# Fitting a nanobody to a bacterial JAB domain

Acidic side chains and histidines sit beside aromatic loop residues at this site on a bacterial JAB domain-containing protein. A binder faces the problem of covering the nonpolar surfaces while giving partners to any polar groups it takes out of water.

Target sequence: MTNESTLFLRANGKKLKLSHAVILKMKEYRQDAYWKTEAGGILLGRHIIESKDIIVDSISTPLSGDKQTRFSFFRKAKRHQKLIDKVWHESNGTLNYLGEWHTHPESLPSPSNIDLRNWKRKLKQDKFYSDYLYFIIVGIQEIFVWEGCKSTYNINKLQKET

Starting nanobody: QVQLVESGGGLVQTGDSLRLSCAASGRTDGILLMGWFRQAPGKERELVAAITWNRGYTYYADFAKGRFTISRDNAKNMLYLRMSSLKPEDTAVYYCAANTRPSTKGGEAAFDYWGQGTQVTVSS

Every structure and outcome here comes from a computational prediction, with no experiment behind it. Residues are numbered sequentially along each chain, not by an antibody scheme.

At the start, binder Arg55 in the CDR2 loop forms salt bridges with target Glu38 and Asp115, and binder Tyr57 rests on target Pro105. Binder Leu47, Tyr59 and Phe111 gather around target Tyr34, which also has a backbone hydrogen bond with binder Gly107. Each round makes substitutions in the template, the best nanobody so far, and is compared with it.

## CDR2 and the target's Pro105 loop

Round 1, Tyr57Phe/Ser103Leu, scores below the template. Binder Tyr57 lies against target Pro105, while Ser103 in CDR3 only grazes target Trp35. Phenylalanine keeps the ring without its hydroxyl, and leucine adds nonpolar bulk. The variant cannot be placed reliably on the target, so the contacts do not show which change is costly.

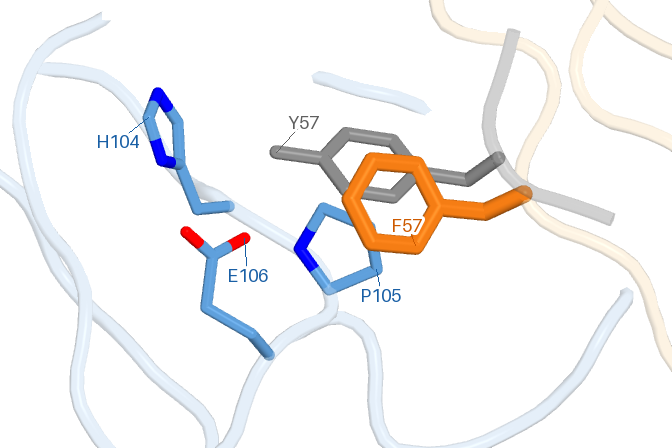
Tyr57Phe beside target His104, Pro105 and Glu106, with the old side chain gray, the new one orange and target residues blue. Dashes in these pictures mark polar contacts in a single prediction; the description keeps to bonds found in a majority of the models.

In round 2, Tyr57Pro/Ser103Arg is expected to give a weaker binder. Proline removes the ring that meets target Pro105 and constrains the CDR2 backbone, while arginine puts a long, charged side chain near target Trp35. Either could disturb the fit, but no dependable complex emerges. The starting design remains the template.

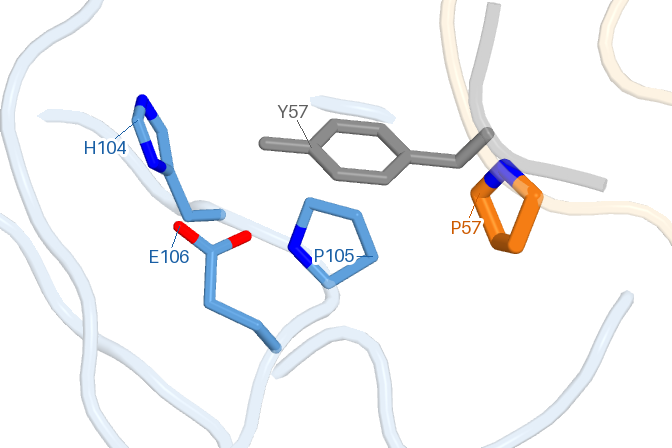
Tyr57Pro with target His104, Pro105 and Glu106.

Round 3 brings Asn54Leu/Tyr59Trp, which scores above the template. Binder Asn54 has no steady partner, whereas leucine reaches target Phe74. The broader ring of binder Trp59 keeps target Tyr34 and extends to Pro105. The nanobody shifts: its Leu33 and Ala110 now meet target Trp35 and its Tyr57 meets target Glu106, although its Gly107 loses the backbone hydrogen bond. Wider nonpolar coverage plausibly explains the gain, with neither substitution isolated. Both are carried forward.

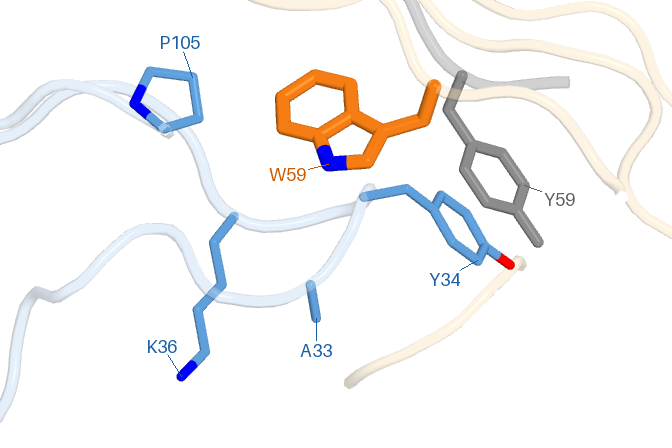
Tyr59Trp among target Ala33, Tyr34, Lys36 and Pro105.

## Around target Trp35 and the acidic pocket

With Gly106Asp/Ala110Leu, round 4 scores far below the new template. Both positions are small CDR3 residues near target Trp35: Ala110 sits against the ring and Gly106 just brushes it. Leucine may crowd that contact, and aspartate may be costly to shield from water, but there is no trustworthy structure to check either idea.

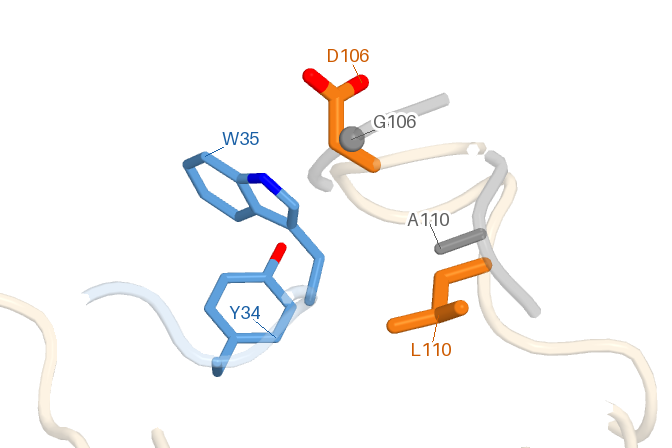
Ala110Leu and Gly106Asp near target Tyr34 and Trp35.

Round 5, Leu32Tyr/Arg55Tyr/Tyr57Arg, is expected to be a much weaker binder. In the template, Leu32 of CDR1 touches target Thr37 and Phe74. Binder Arg55 supplements its salt bridges with hydrogen bonds to target His102 and Ser112, and binder Tyr57 hydrogen-bonds to target His104. Taking the positive charge away from target Glu38 and Asp115 is a likely cost, though three positions change together and the variant's placement is uncertain.

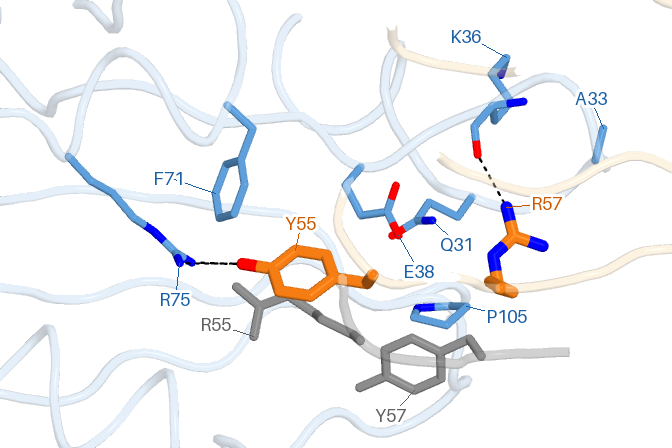
Arg55Tyr and Tyr57Arg with target residues including Lys36, Glu38, Arg75 and Pro105.

Tyr57Asp/Gly106Ser, in round 6, scores far below the template. Binder Tyr57 lies along target Pro105 and Glu106, so aspartate would remove the ring and bring one acid near another. Serine also restricts the flexible binder position beside target Trp35. These remain inferences, since the model finds no convincing arrangement.

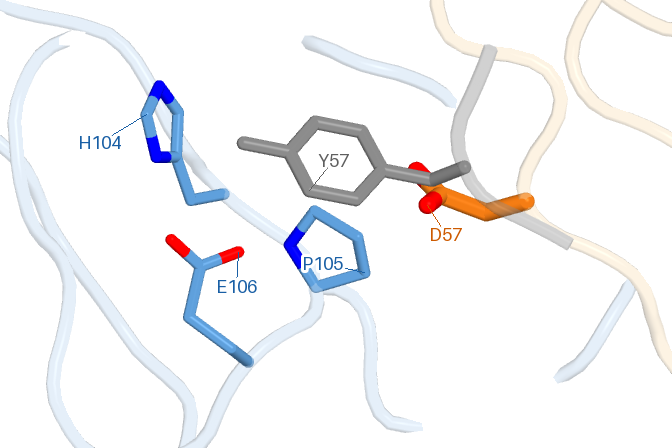
Tyr57Asp beside target His104, Pro105 and Glu106.

Round 7 combines Tyr57Met/Gly106Asn/Ala110Gln, and a much weaker binder is expected. Methionine offers neither tyrosine's flat face nor its hydrogen bond to target His104. The two amides add polar bulk where small binder residues approach target Trp35. Without a reliable complex, the loss cannot be assigned to either patch.

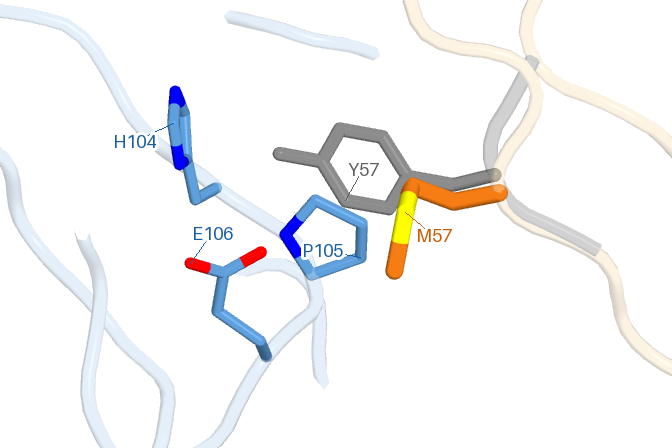
Tyr57Met near target His104, Pro105 and Glu106.

In round 8, Asn99Gly/Pro102Asn/Gly107Leu scores far below the template. These CDR3 residues make only glancing contacts: Asn99 with target Trp35 and Thr37, Pro102 with Thr37, and Gly107 with Tyr34 and Trp35. Such contacts hardly explain the drop, and the variant has no settled position. Exchanging glycines and proline may reshape the loop.

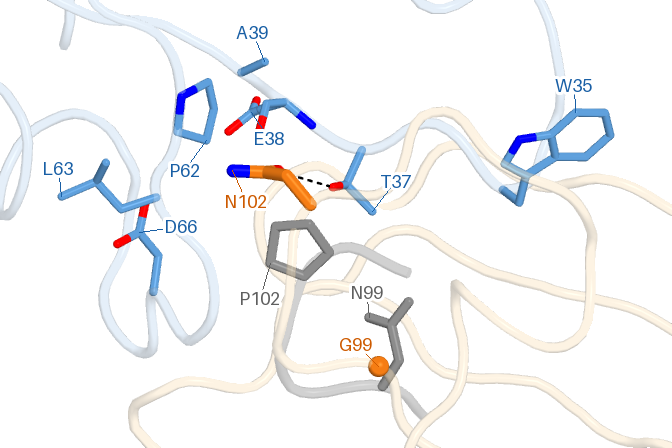
Pro102Asn and Asn99Gly with target residues including Trp35, Thr37 and Ala39.

## The rim around target Tyr34 and Phe74

Round 9, Ala50Thr/Gly107Leu, is expected to be a weaker binder. Ala50 in CDR2 presses its methyl group against target Tyr34, where branched threonine may not fit. The new contacts cannot be read with confidence. Gly107Leu has now appeared in two lower-scoring variants, but never alone.

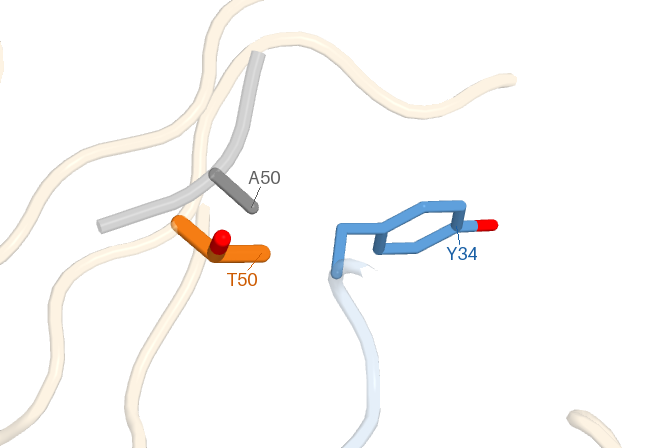
Ala50Thr beside target Tyr34.

For round 10, Leu32Tyr/Glu108Tyr scores far below the template. Binder Leu32 fits against target Thr37 and Phe74, and binder Glu108 skims target Tyr34. The added rings may be too bulky, or the lost charge may matter; the prediction is too uncertain to distinguish these.

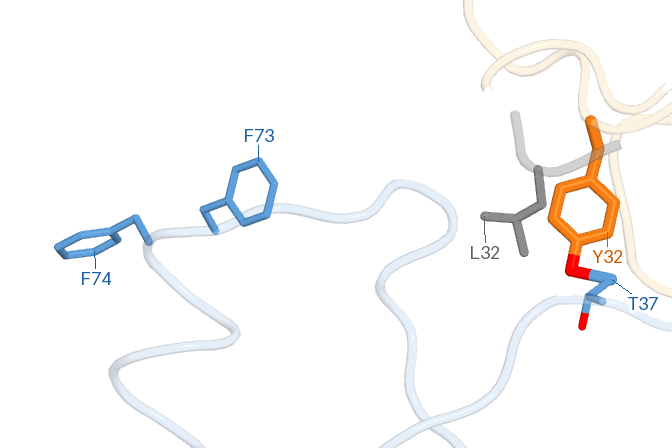
Leu32Tyr with target Thr37, Phe73 and Phe74.

Round 11 introduces Leu54Asn/Trp59Tyr/Gly106Pro and is expected to yield a much weaker binder. It undoes round 3, giving up the leucine on target Phe74 and the tryptophan spanning target Tyr34 and Pro105. That probably contributes, and proline may also stiffen CDR3 unfavorably, though no credible complex is available to inspect.

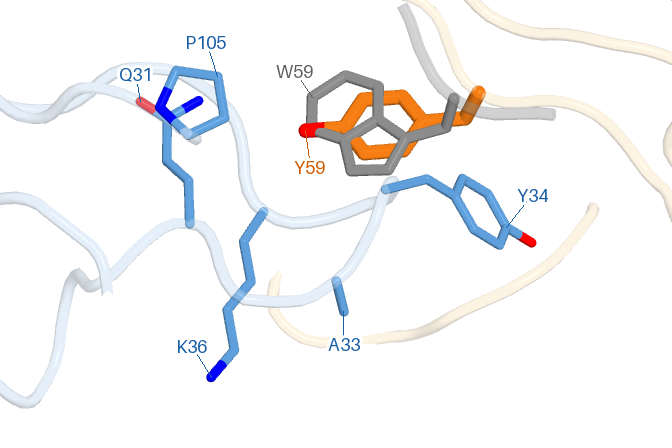
Trp59Tyr among target Gln31, Ala33, Tyr34, Lys36 and Pro105.

Leu33Val/Leu54Met, in round 12, scores about level with the template. Leu33 in CDR1 leans on target Trp35 and Thr37, whereas the shorter valine only brushes Tyr34, Lys36 and Thr37. As the nanobody shifts, binder Met54 leaves target Phe74 for a faint contact with Ile114. The thinner contacts do not explain the unchanged result, which suggests some tolerance for nonpolar exchanges. The round 3 design stays the template.

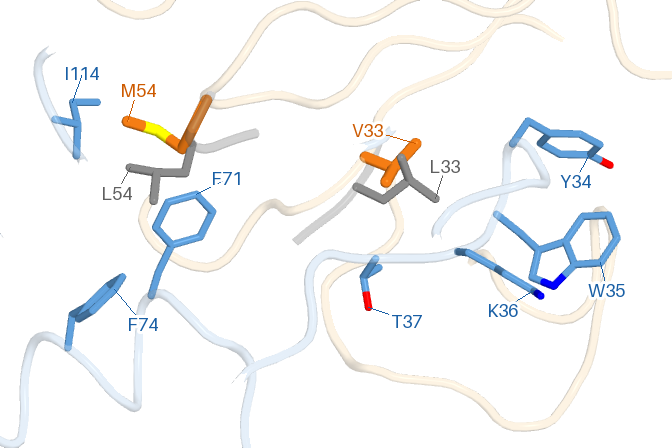
Leu33Val and Leu54Met with target residues including Trp35, Thr37, Phe74 and Ile114.

## CDR3 along the target's Trp35 loop

Round 13, Pro102Met/Gly106Arg, is expected to be a stronger binder. Binder Pro102 scarcely reaches target Thr37, but methionine extends to target Tyr29 and Ala39. Binder Arg106 lies against target Trp35, which glycine only grazes; a long cationic side chain often suits an electron-rich indole ring. Target Tyr34 also gains contact with framework Phe37 and a backbone hydrogen bond with binder Glu108. Both substitutions appear to fill unused space, and the pair enters the template without separate credit.

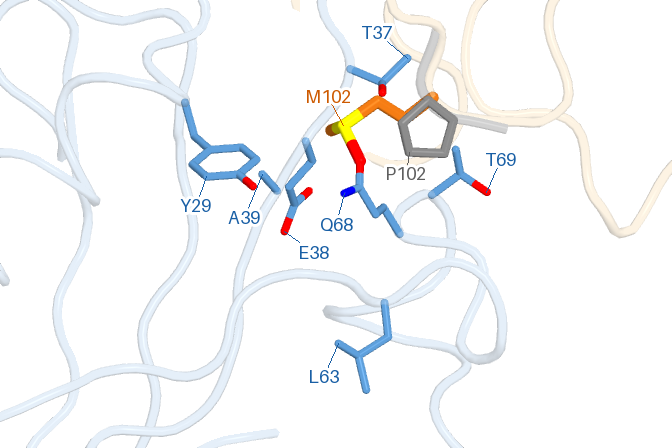
Pro102Met with target residues including Tyr29, Thr37, Ala39 and Leu63.

## The acidic pocket and its flanking loops

In round 14, Arg55Lys/Tyr57Phe/Asn99Ile scores far above the template. Binder Lys55 keeps the salt bridges to target Glu38 and Asp115 and the hydrogen bond to His102, while exchanging a hydrogen bond to Ser112 for one to His104. Binder Phe57 gives up tyrosine's hydrogen bonds to target His104 and Glu106 but still covers both residues and Pro105. Binder Ile99 settles against target Trp35 and Thr37, where asparagine makes little contact.

Elsewhere, binder Met102 gains target Thr37, while binder Leu33 and Ala50 lose target Trp35 and Tyr34, respectively. Added nonpolar contact with the charge pairing preserved may explain the gain. Tyr57Phe also appears in the lower-scoring round 1, so its own effect is unresolved. All three substitutions are carried forward.

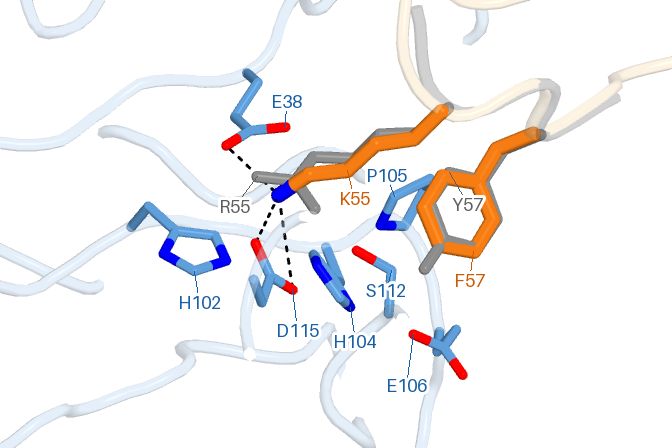
Arg55Lys and Tyr57Phe with target Glu38, His102, His104, Pro105, Glu106, Ser112 and Asp115.

Round 15, Phe57Lys/Arg106Phe, is expected to be a much weaker binder. Binder Lys57 touches target Pro105 and hydrogen-bonds to its backbone, but no longer covers His104 or Glu106. Binder Phe106 still meets target Trp35. The nanobody shifts, restoring the contacts its Leu33 and Ala50 lost and moving its Leu54 from target Ile114 to Glu38. Binder Phe37 leaves target Tyr34, and binder Lys55 loses its salt bridge to target Glu38. The ring at 57 may help hold CDR2 in register, although the change at 106 could contribute.

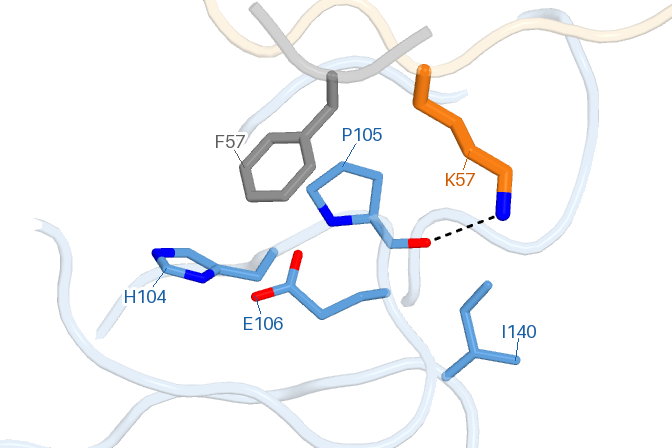
Phe57Lys with target His104, Pro105, Glu106 and Ile140.

With Leu54Arg/Lys55Arg, round 16 scores below the template. Binder position 54 trades nonpolar contact with target Ile114 for a salt bridge to Glu38. Binder Arg55 retains lysine's polar partners and adds a hydrogen bond to target Ser112. Extra polar contacts thus need not help: adjacent arginines may repel each other or compete for one carboxylate, and the leucine contact is gone.

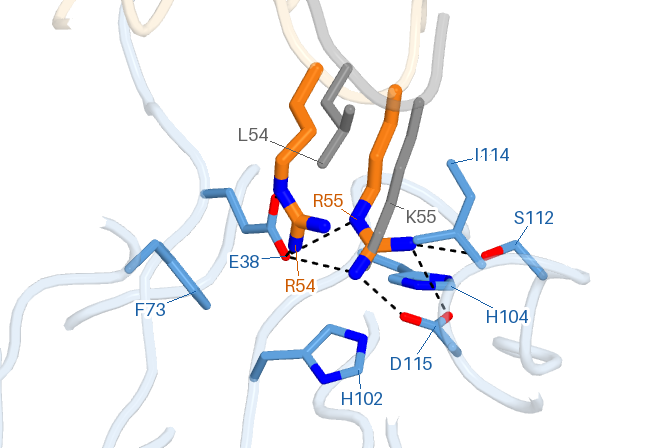
Lys55Arg and Leu54Arg with target residues including Glu38, Ser112, Ile114 and Asp115.

Leu33Tyr/Trp59Leu, in round 17, scores far below the template. Binder Tyr33 keeps leucine's contact with target Thr37. Binder Leu59 reaches only target Tyr34, whereas tryptophan also spans Ala33 and Pro105. The nanobody moves, separating its Leu32 from target Thr37 and its Ile99 from target Trp35, and breaking its Lys55 hydrogen bond to target His104. Loss of the broad ring is a plausible cause, consistent with rounds 3 and 11, but the bulkier Tyr33 may share responsibility.

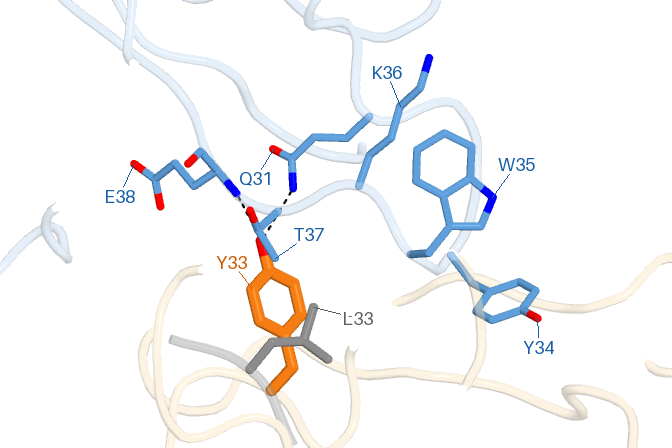
Leu33Tyr with target residues including Tyr34, Trp35 and Thr37.

## The interface as a whole

The best design is the round 14 template, carrying Asn54Leu/Arg55Lys/Tyr57Phe/Tyr59Trp/Asn99Ile/Pro102Met/Gly106Arg. It scores far above the start, and its interface is predicted with confidence.

Final nanobody: QVQLVESGGGLVQTGDSLRLSCAASGRTDGILLMGWFRQAPGKERELVAAITWLKGFTWYADFAKGRFTISRDNAKNMLYLRMSSLKPEDTAVYYCAAITRMSTKRGEAAFDYWGQGTQVTVSS

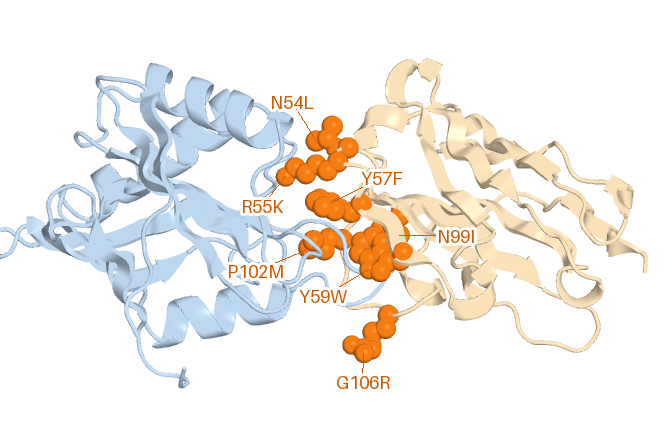
The final complex, with the target pale blue, the binder pale orange and side chains that differ from the start as orange spheres.

The predictions favor a positive side chain at binder position 55, lysine in the best design, paired with target Glu38 and Asp115. Around it they favor nonpolar CDR2 residues: leucine at 54, an aromatic ring at 57 across target His104 to Glu106, and tryptophan at 59 linking target Tyr34 and Pro105. In CDR3, they favor isoleucine at 99 and methionine at 102 around target Thr37, with arginine at 106 and a small alanine at 110 against target Trp35. Binder Leu32 and Leu33 also cover target Thr37, while binder Phe37, Leu47 and Phe111 enclose target Tyr34.

The predictions disfavor designs that lose the charge at binder position 55, lose the ring at 57, shrink 59, pair arginines at 54 and 55, or enlarge 32, 50, 107 or 110. Because every substitution comes with at least one other, these preferences are firmer as combinations than as rules for single residues.